# Mutations in an antibody Fv modelled against a bacterial tetratricopeptide repeat protein

Target, a bacterial tetratricopeptide repeat protein: MNLETFKASIAADTPPAATSCALQALWYDAKGQWDKAHELAQQEPDPIGAWVHAYLHRVEGDENNAGYWYKRADKPHSKAELSAEWDEISSALLAGD

Starting Fv, heavy chain (HC) and light chain (LC): VH: QVQLVQSGAEVKKPGSSVKVSCKASGGTNSHGPFSWVRQAPGQGLEWMGWINPMFGVANYAQKFQGRVIITADESSNTAYMELNSLKSEDTAVYYCAKASIIVNVNNPDGESQMKMIWGQGTMVTVSS VL: DIVLTQTPLSLPVSLGDQASISCRSSQSLLYSDGYYDVHWYLQKPGQSPKLLIYKVSNRFSGVPDRFSGSGSGTDFTLKISRVEAEDLGVYFCSQGLGLNNETFGAGTKLELK

In silico complex, binder last:
Amino acid sequence: MNLETFKASIAADTPPAATSCALQALWYDAKGQWDKAHELAQQEPDPIGAWVHAYLHRVEGDENNAGYWYKRADKPHSKAELSAEWDEISSALLAGD
Amino acid sequence: QVQLVQSGAEVKKPGSSVKVSCKASGGTNSHGPFSWVRQAPGQGLEWMGWINPMFGVANYAQKFQGRVIITADESSNTAYMELNSLKSEDTAVYYCAKASIIVNVNNPDGESQMKMIWGQGTMVTVSS
Amino acid sequence: DIVLTQTPLSLPVSLGDQASISCRSSQSLLYSDGYYDVHWYLQKPGQSPKLLIYKVSNRFSGVPDRFSGSGSGTDFTLKISRVEAEDLGVYFCSQGLGLNNETFGAGTKLELK
């Protein structure tokens, strides 16, 4: 599945089959279901779970907590637009699968 | 706290169009979808569609497919709903709604809770 | 398509009564994550709907503890242990992912006898 198809899947009622907890977290974030996204990010093993977790704390505006999770993910604290980071993480996860 | 402020009431003739705006303010987070729901007088709630401004793709309830256009301007935190070919049965209060995140600042692993907020509603009256 | 059926459509009460409102779904609302996205709203006359209960049983901030939600599968219930005047209005159940592709019940009007 490529990024374009993953973005299109946001119109559906459920995430695409055979997607990781990390991809599902990003899918539910796009649906506006932050609490569900956060729960799924917590289920994903680090460092991937930590990276999604860091992004989700940027979404809520908690830059200090986001910084903690970026360190756990071994990623720089992103300053990109939220939509650009969503694309970056999703593309990386889709490519690695 | 995010607040949703909608455009004012409108009176329209059958066959015309209406465009209702909904501006999110009071928070920094424009992230996430805007949803549109209407309520005819004395009736229940009817979901019309939604848009996530980050992706620019609107989704519509089948009943409204072809008559409704939902758009968003990410830079102004504003969503729009345009309903075309108005009929008298389109007389309703039109609401926008949006998820908002309650921040938990006391715990780096702490949960934030989603809440939903509604705009004040926009009365659209369709009469000749 | 999911259909939510609320019963009763009208519920006359006296102040201090217990009230119970049912919401039945045409199909199971259990998502793959093991949760139900079933919510309850109260709409008072002349006002927009207000979130009351989210995800079956969680009271939204500021909602009094006389309100409780329960249910699973296809059957969900809102209870009010002691009805107060400010509780009068129309109650809606809903299912959906935070008002994207949301389905609403027809509503239950809680009113004085």
């Amino acid at each position: 599945m490529n990024l374009e198809t993953f973005k299109a899947s946001i119109a559906a009622d459920t995430p695409p089959a055979a997607t990781s907890c990390a991809l599902q977290a990003l899918w539910y974030d796009a649906k506006g279901q932050w609490d569900k996204a956060h729960e799924l990010a917590q289920q994903e093993p680090d460092p991937i779970g930590a990276w999604v977790h860091a992004y989700l704390h940027r979404v809520e505006g908690d830059e200090n907590n986001a910084g903690y999770w970026y360190k756990r993910a071994d990623k720089p604290h992103s300053k990109a637009e939220l939509s650009a980071e969503w694309d970056e993480i999703s593309s990386a996860l889709l490519a690695g699968d | 706290q995010v607040q949703l402020v909608q455009s004012g009431a409108e009176v329209k003739k059958p066959g015309s169009s209406v465009k209702v705006s909904c501006k999110a303010s009071g928070g920094t987070n424009s992230h996430g979808p805007f949803s549109w729901v209407r309520q005819a007088p004395g009736q229940g709630l009817e979901w019309m569609g939604w848009i996530n401004p980050m992706f620019g793709v609107a989704n519509y309830a089948q009943k409204f497919q072809g008559r409704v256009i939902i758009t968003a301007d990410e830079s102004s935190n504003t969503a729009y709903m345009e309903l075309n070919s108005l009929k008298s049965e389109d007389t309703a209060v039109y609401y926008c709604a949006k998820a908002s995140i309650i921040v938990n600042v006391n715990n780096p692993d702490g949960e934030s809770q989603m809440k939903m907020i509604w705009g004040q509603g926009t009365m659209v009256t369709v009469s000749s | 398509d999911i259909v939510l059926t609320q019963t009763p459509l009208s519920l006359p009460v006296s102040l201090g009564d217990q009230a119970s409102i049912s919401c039945r779904s045409s199909q199971s609302l259990l998502y793959s994550d093991g949760y139900y996205d079933v919510h309850w709203y109260l709409q008072k006359p002349g006002q927009s709907p207000k979130l009351l209960i989210y995800k079956v049983s969680n009271r939204f901030s500021g909602v009094p503890d006389r309100f409780s939600g329960s249910g699973s599968g296809t059957d969900f219930t809102l209870k009010i242990s002691r009805v107060e005047a400010e509780d009068l209005g129309v109650y809606f159940c809903s299912q959906g992912l935070g008002l994207n592709n949301e389905t609403f019940g027809a509503g239950t009007k809680l009113e004085l006898k």

The site was largely helical, combining a hydrophobic patch (Ile10, Ala30, Trp86) with the Lys31–Lys36 stretch and nearby Val59 and Glu60. Each chain is numbered sequentially, and residues without an HC or LC prefix belong to the target. All structures and effects were computed, and none was measured. Each variant was compared with the baseline, the best design up to that point.

## HC N59F

HC Asn59, in CDR-H2, packed against Ala11. With phenylalanine there, the predicted effect was negative. The complex could not be modelled reliably, so crowding by the ring was only a possible explanation.

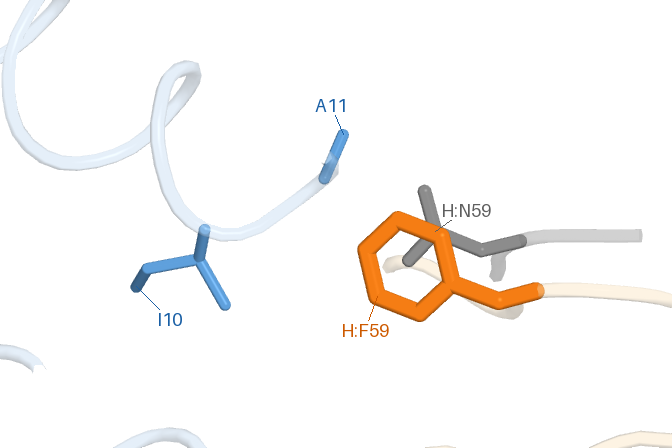
HC N59F near Ile10 and Ala11, with the old side chain gray, the new one orange and target residues blue. Throughout, dashed lines are the polar contacts of just the one model drawn; the text goes by what most predictions agree on, which may be fewer bonds.

## HC F55Y, HC V103Y and LC K55F

HC Phe55 lay against Lys7, Ile10, Ala30 and Trp86, HC Val103 touched Glu60, and LC Lys55 formed a salt bridge with Asp35. The variant was expected to be a much weaker binder. Its pose was uncertain, although phenylalanine could not have preserved the salt bridge.

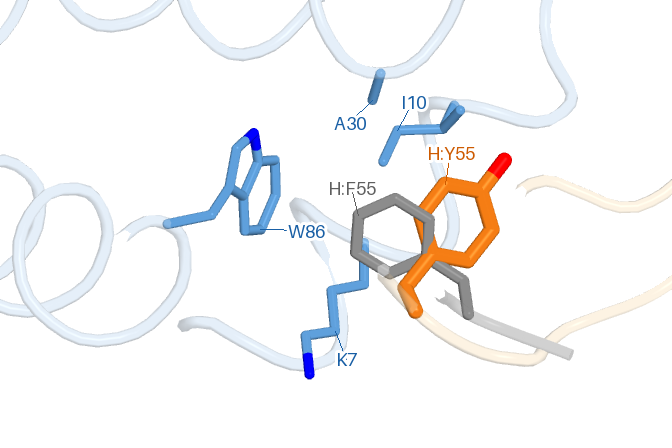
HC F55Y with Lys7, Ile10, Ala30 and Trp86.

## HC E111T, LC D37Y and LC G98N

HC Glu111 and LC Asp37 had no stable target contacts, and LC Gly98 grazed Gln33. The predicted effect was strongly positive, and the variant became the baseline. LC Tyr37 and LC Asn98 only brushed Lys36 and Gln33, respectively, while HC Met114 gained packing on Asp35. These modest contacts hardly explained the gain; removing two carboxylates facing an acid-rich site may have helped.

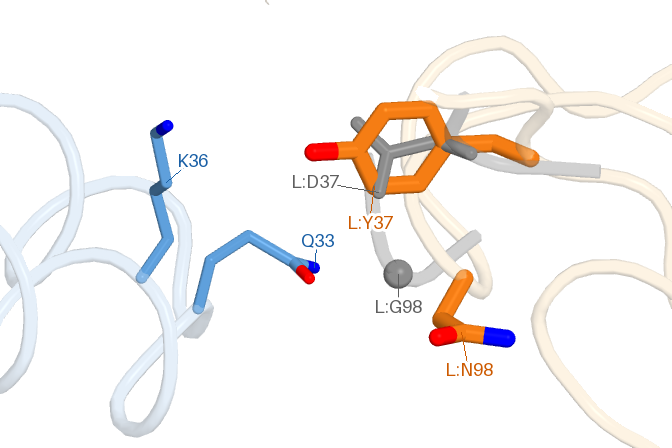
LC G98N and LC D37Y with Gln33 and Lys36.

## HC I101L, LC Y31M and LC N100R

HC Ile101, in CDR-H3, packed on Trp34 and Glu60. LC Tyr31 touched Thr14 and hydrogen-bonded to the Asp13 backbone, and LC Asn100 bonded to the Lys31 backbone. Together, the mutations had a large negative predicted effect. No dependable pose emerged, and no single mutation could be blamed.

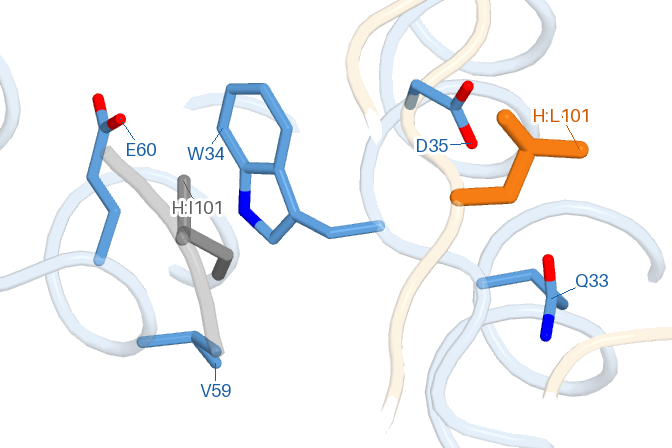
HC I101L, overlaid on the baseline pose, near Trp34, Val59 and Glu60.

## HC I101W

The same isoleucine, resting on Trp34 and Glu60, was changed alone to tryptophan. A much weaker binder was expected. The indole packed on Asp35 instead, displacing or accompanying the loss of the HC Met114 contact there. LC Leu97 lost its backbone hydrogen bond to Gln33, although LC Asn98 gained one to the Gly32 backbone. The ring was probably too large for the space beside Trp34.

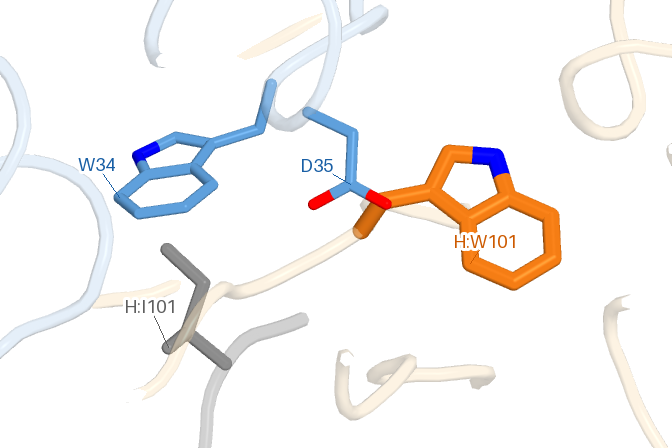
HC I101W near Trp34 and Asp35, with the baseline overlaid on the variant's pose.

## HC S112D, HC M114E and LC Y31S

HC Ser112 packed on Trp34 and hydrogen-bonded to Glu60, HC Met114 touched Gln33 and Asp35, and LC Tyr31 engaged Asp13 and Thr14. The predicted effect was sharply negative. HC Glu114 packed on Gln33 and Trp34 and bonded to the latter's backbone, but both new carboxylates lay near Asp35, and LC Ser31 made no lasting contact. Charge repulsion and the lost tyrosine contacts were both plausible causes.

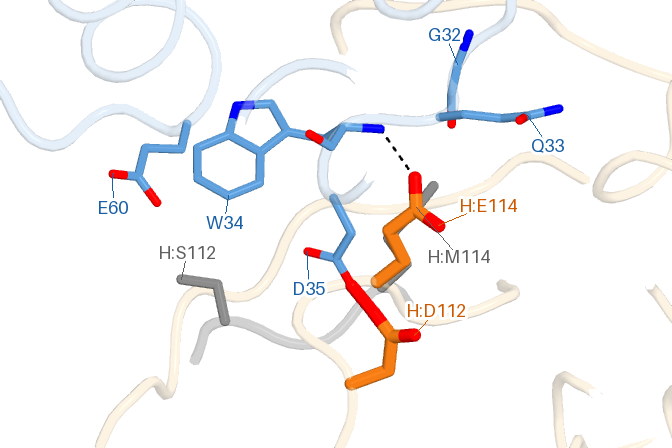
HC M114E and HC S112D with Gln33, Trp34, Asp35 and Glu60.

## HC F55V

Valine replaced the CDR-H2 phenylalanine that covered Lys7, Ile10, Ala30 and Trp86. This variant was expected to be a stronger binder and was carried forward. HC Val55 kept all but Ala30, which HC Met54 took over, and HC Val57 reached Ala11. The smaller side chain may have let the loop settle closer, offsetting hydrogen bonds lost by LC Leu97 and LC Asn100.

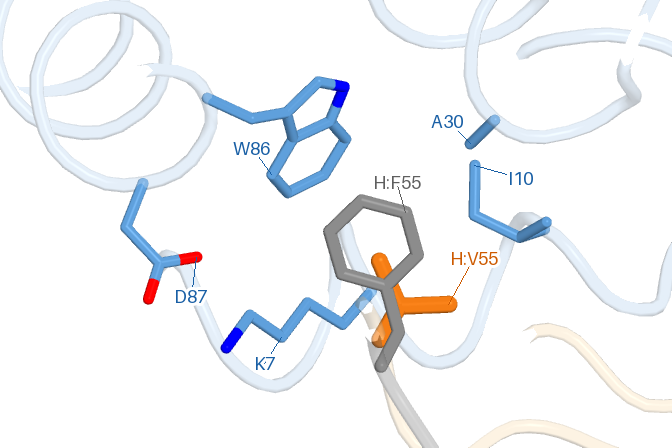
HC F55V with Lys7, Ile10, Ala30 and Trp86.

## HC I101V, HC V103K and LC F60A

HC Ile101 packed on Trp34, Val59 and Glu60, HC Val103 skimmed Glu60, and LC Phe60 had no regular partner. The predicted effect was neutral, and the baseline was retained. HC Val101 kept the same partners, while HC Lys103 formed a salt bridge with Asp62 and a backbone-to-backbone hydrogen bond with Glu60. Losing the HC Pro33 contact with Gly32, or the LC phenylalanine itself, may have cancelled any benefit.

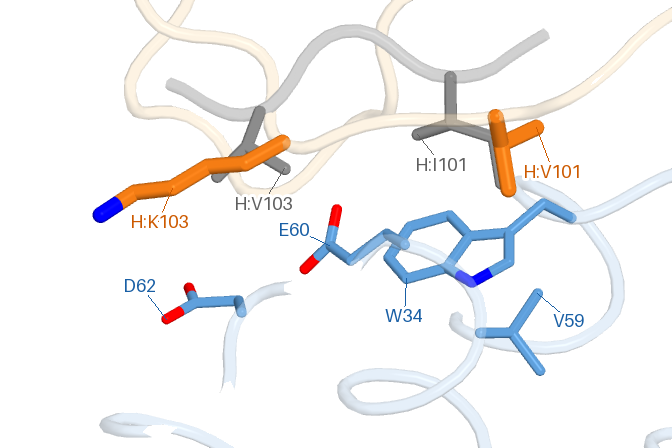
HC I101V and HC V103K with Trp34, Val59, Glu60 and Asp62.

## HC N52F, HC V57W and LC L97T

HC Asn52 hydrogen-bonded to the Ala30 backbone, HC Val57 touched Ala11, and LC Leu97 packed on Gln33. The result was expected to be a far weaker binder. Its placement on the target was unresolved, but two added aromatics may have overfilled the space around CDR-H2.

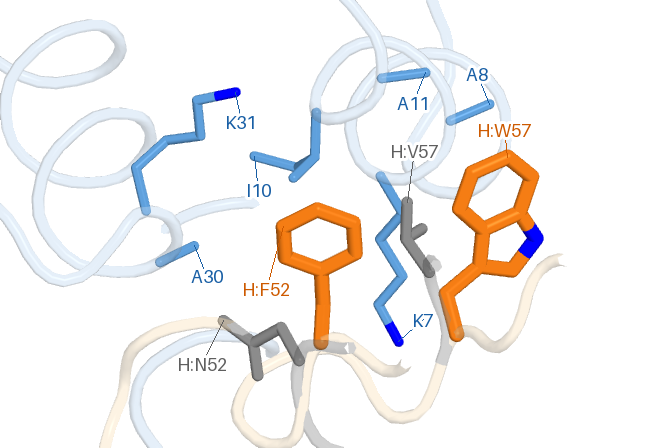
HC V57W and HC N52F near Ile10, Ala11, Ala30 and Lys31.

## HC N52G, HC G110L and HC S112G

HC Asn52 held the Ala30 backbone, HC Gly110 lightly touched His38, and HC Ser112 engaged Trp34 and Glu60. A strongly negative effect was predicted. HC Gly52 and HC Leu110 made no persistent contacts, and HC Gly112 merely grazed Trp34 and Asp35. The loss of hydrogen-bonding side chains probably contributed.

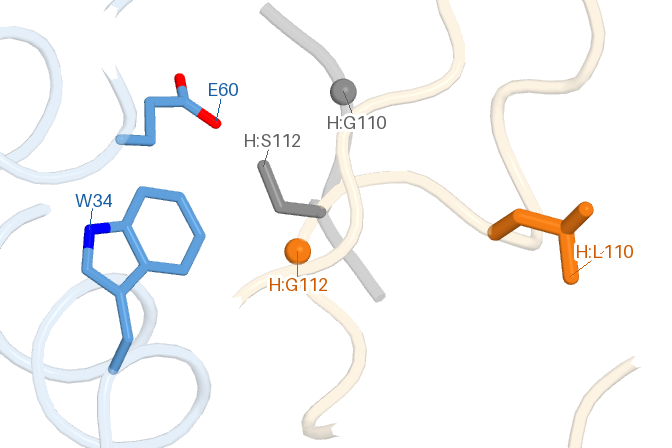
HC S112G and HC G110L with Trp34 and Glu60.

## HC M114A, HC K115Y and LC G96D

Of the original residues, only HC Met114 had a stable contact, with Asp35. The predicted effect was negative. HC Ala114 only skimmed the surface, HC Tyr115 found no partner, and LC Asp96 hydrogen-bonded to Gln33. LC Tyr31 and LC Tyr37 gained packing on Lys36, but LC Asp33 lost its salt bridge to it. The losses apparently outweighed the gains.

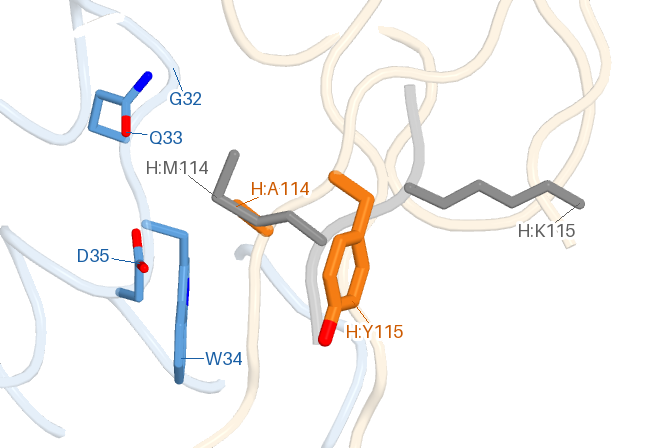
HC M114A and HC K115Y with Gly32, Gln33, Trp34 and Asp35.

## HC H31G

HC His31, in CDR-H1, hydrogen-bonded to Asp29 and Tyr55 and packed on Val59 and Leu82. The glycine variant was expected to be a weaker binder. Those contacts disappeared, suggesting that the imidazole's combination of polar atoms and a flat packing face suited this spot.

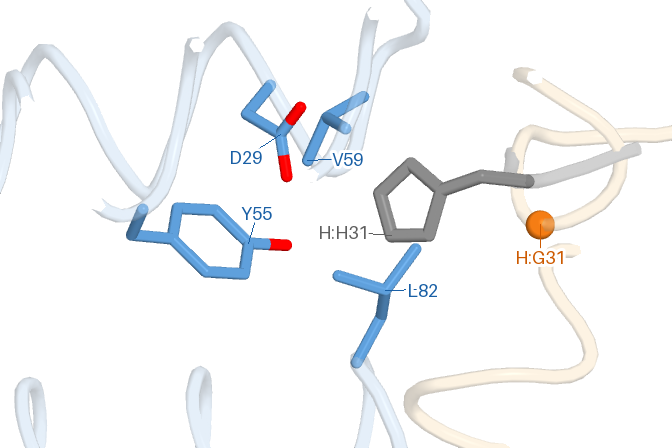
HC H31G with Asp29, Tyr55, Val59 and Leu82.

## LC N98Y

In this baseline, LC Asn98 of CDR-L3 packed on Asp13, Trp27 and Lys31, with backbone-mediated hydrogen bonds to Asp13 and Lys31. For tyrosine, the predicted effect was negative. It made no steady contact and the pose shifted: HC Ile101 moved from Trp34 and Glu60 to Asp35, and HC Val103 replaced HC Ser112 on Trp34. The ring probably did not fit where the amide had.

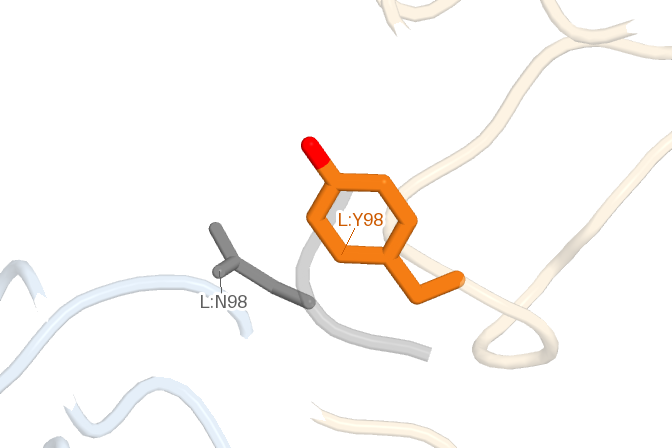
LC N98Y, with the baseline overlaid on the variant's pose and no target residue close enough to draw.

## HC I101V, HC V103K and LC L99T

The two HC mutations, at residues touching Trp34, Val59 and Glu60, were now combined with replacement of LC Leu99, which packed on Lys31. A stronger binder was expected, and this variant became the baseline. HC Val101 and HC Lys103 made the same contacts as in the earlier pairing, and LC Thr99 brushed Gln33. HC Thr111 packed on Asp35 and HC Ser112 gained hydrogen bonds to it, although the LC Asp33 salt bridge with Lys36 was lost. The difference from the earlier variant could have reflected LC L99T, retention of LC Phe60, or both.

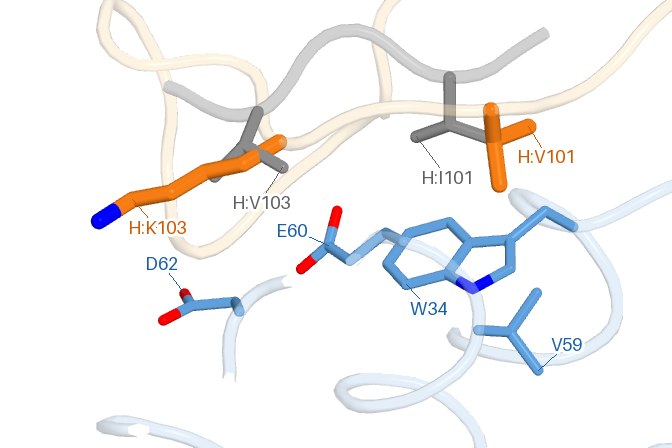
HC I101V and HC V103K beside Trp34, Val59, Glu60 and Asp62.

## LC D33N

LC Asp33, in CDR-L1, packed on Tyr28 and Lys36 and bonded to Lys36 through its own backbone. The predicted effect of the amide was large and negative. LC Asn33 kept only the Lys36 packing. LC Leu97 gained packing on Gln33, but HC Val101 lost Val59, HC Ser112 lost a hydrogen bond to Asp35, and LC Tyr35 lost its packing there. Even without a salt bridge, the negative charge near Lys36 may have helped position the Fv.

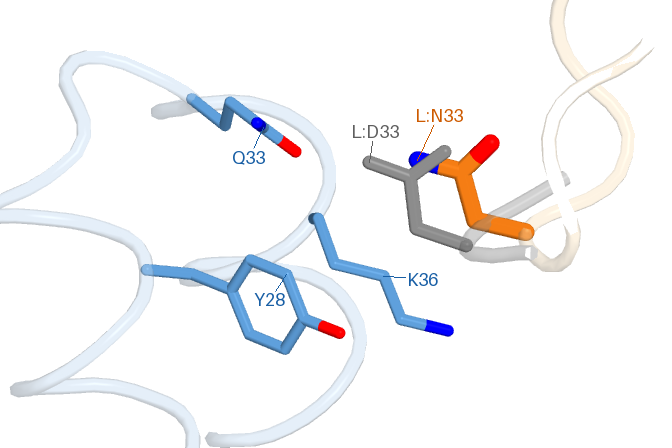
LC D33N with Tyr28, Gln33 and Lys36.

## The final design and the target's preferences

The best design carried HC F55V, I101V, V103K and E111T with LC D37Y, G98N and L99T. Its interface was confidently modelled, and it was expected to be a much stronger binder than the starting Fv.

Final sequence: VH: QVQLVQSGAEVKKPGSSVKVSCKASGGTNSHGPFSWVRQAPGQGLEWMGWINPMVGVANYAQKFQGRVIITADESSNTAYMELNSLKSEDTAVYYCAKASVIKNVNNPDGTSQMKMIWGQGTMVTVSS VL: DIVLTQTPLSLPVSLGDQASISCRSSQSLLYSDGYYYVHWYLQKPGQSPKLLIYKVSNRFSGVPDRFSGSGSGTDFTLKISRVEAEDLGVYFCSQGLNTNNETFGAGTKLELK

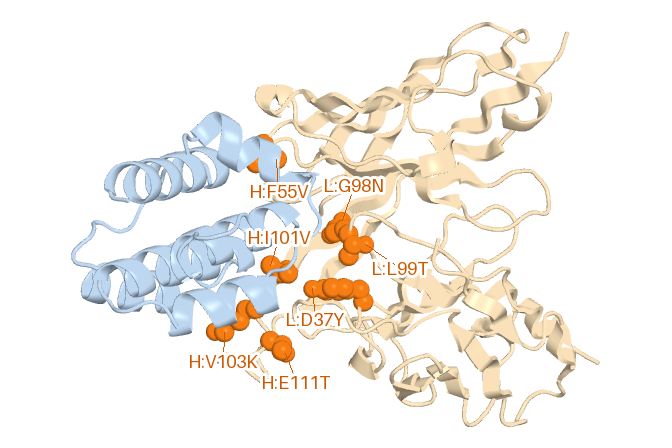
The whole final complex, with the target pale blue, the binder pale orange and side chains differing from the start as orange spheres.

In single mutations, the predictions favored compact aliphatic side chains over aromatics at HC 55, against Ile10 and Trp86, and at HC 101, against Trp34. They also favored histidine at HC 31 beside Asp29, aspartate at LC 33 beside Lys36, and asparagine over large rings at HC 59 and LC 98.

Evidence from combined mutations was less direct. It supported keeping HC Asn52 on the Ala30 backbone, small neutral hydroxyl residues at HC 111 and 112 beside Asp35, and lysines at LC 55 and HC 103 opposite Asp35 and Asp62. The changes to avoid, by these predictions, were added aromatic bulk in CDR-H2, carboxylates near Asp35, and glycine in place of hydrogen-bonding side chains.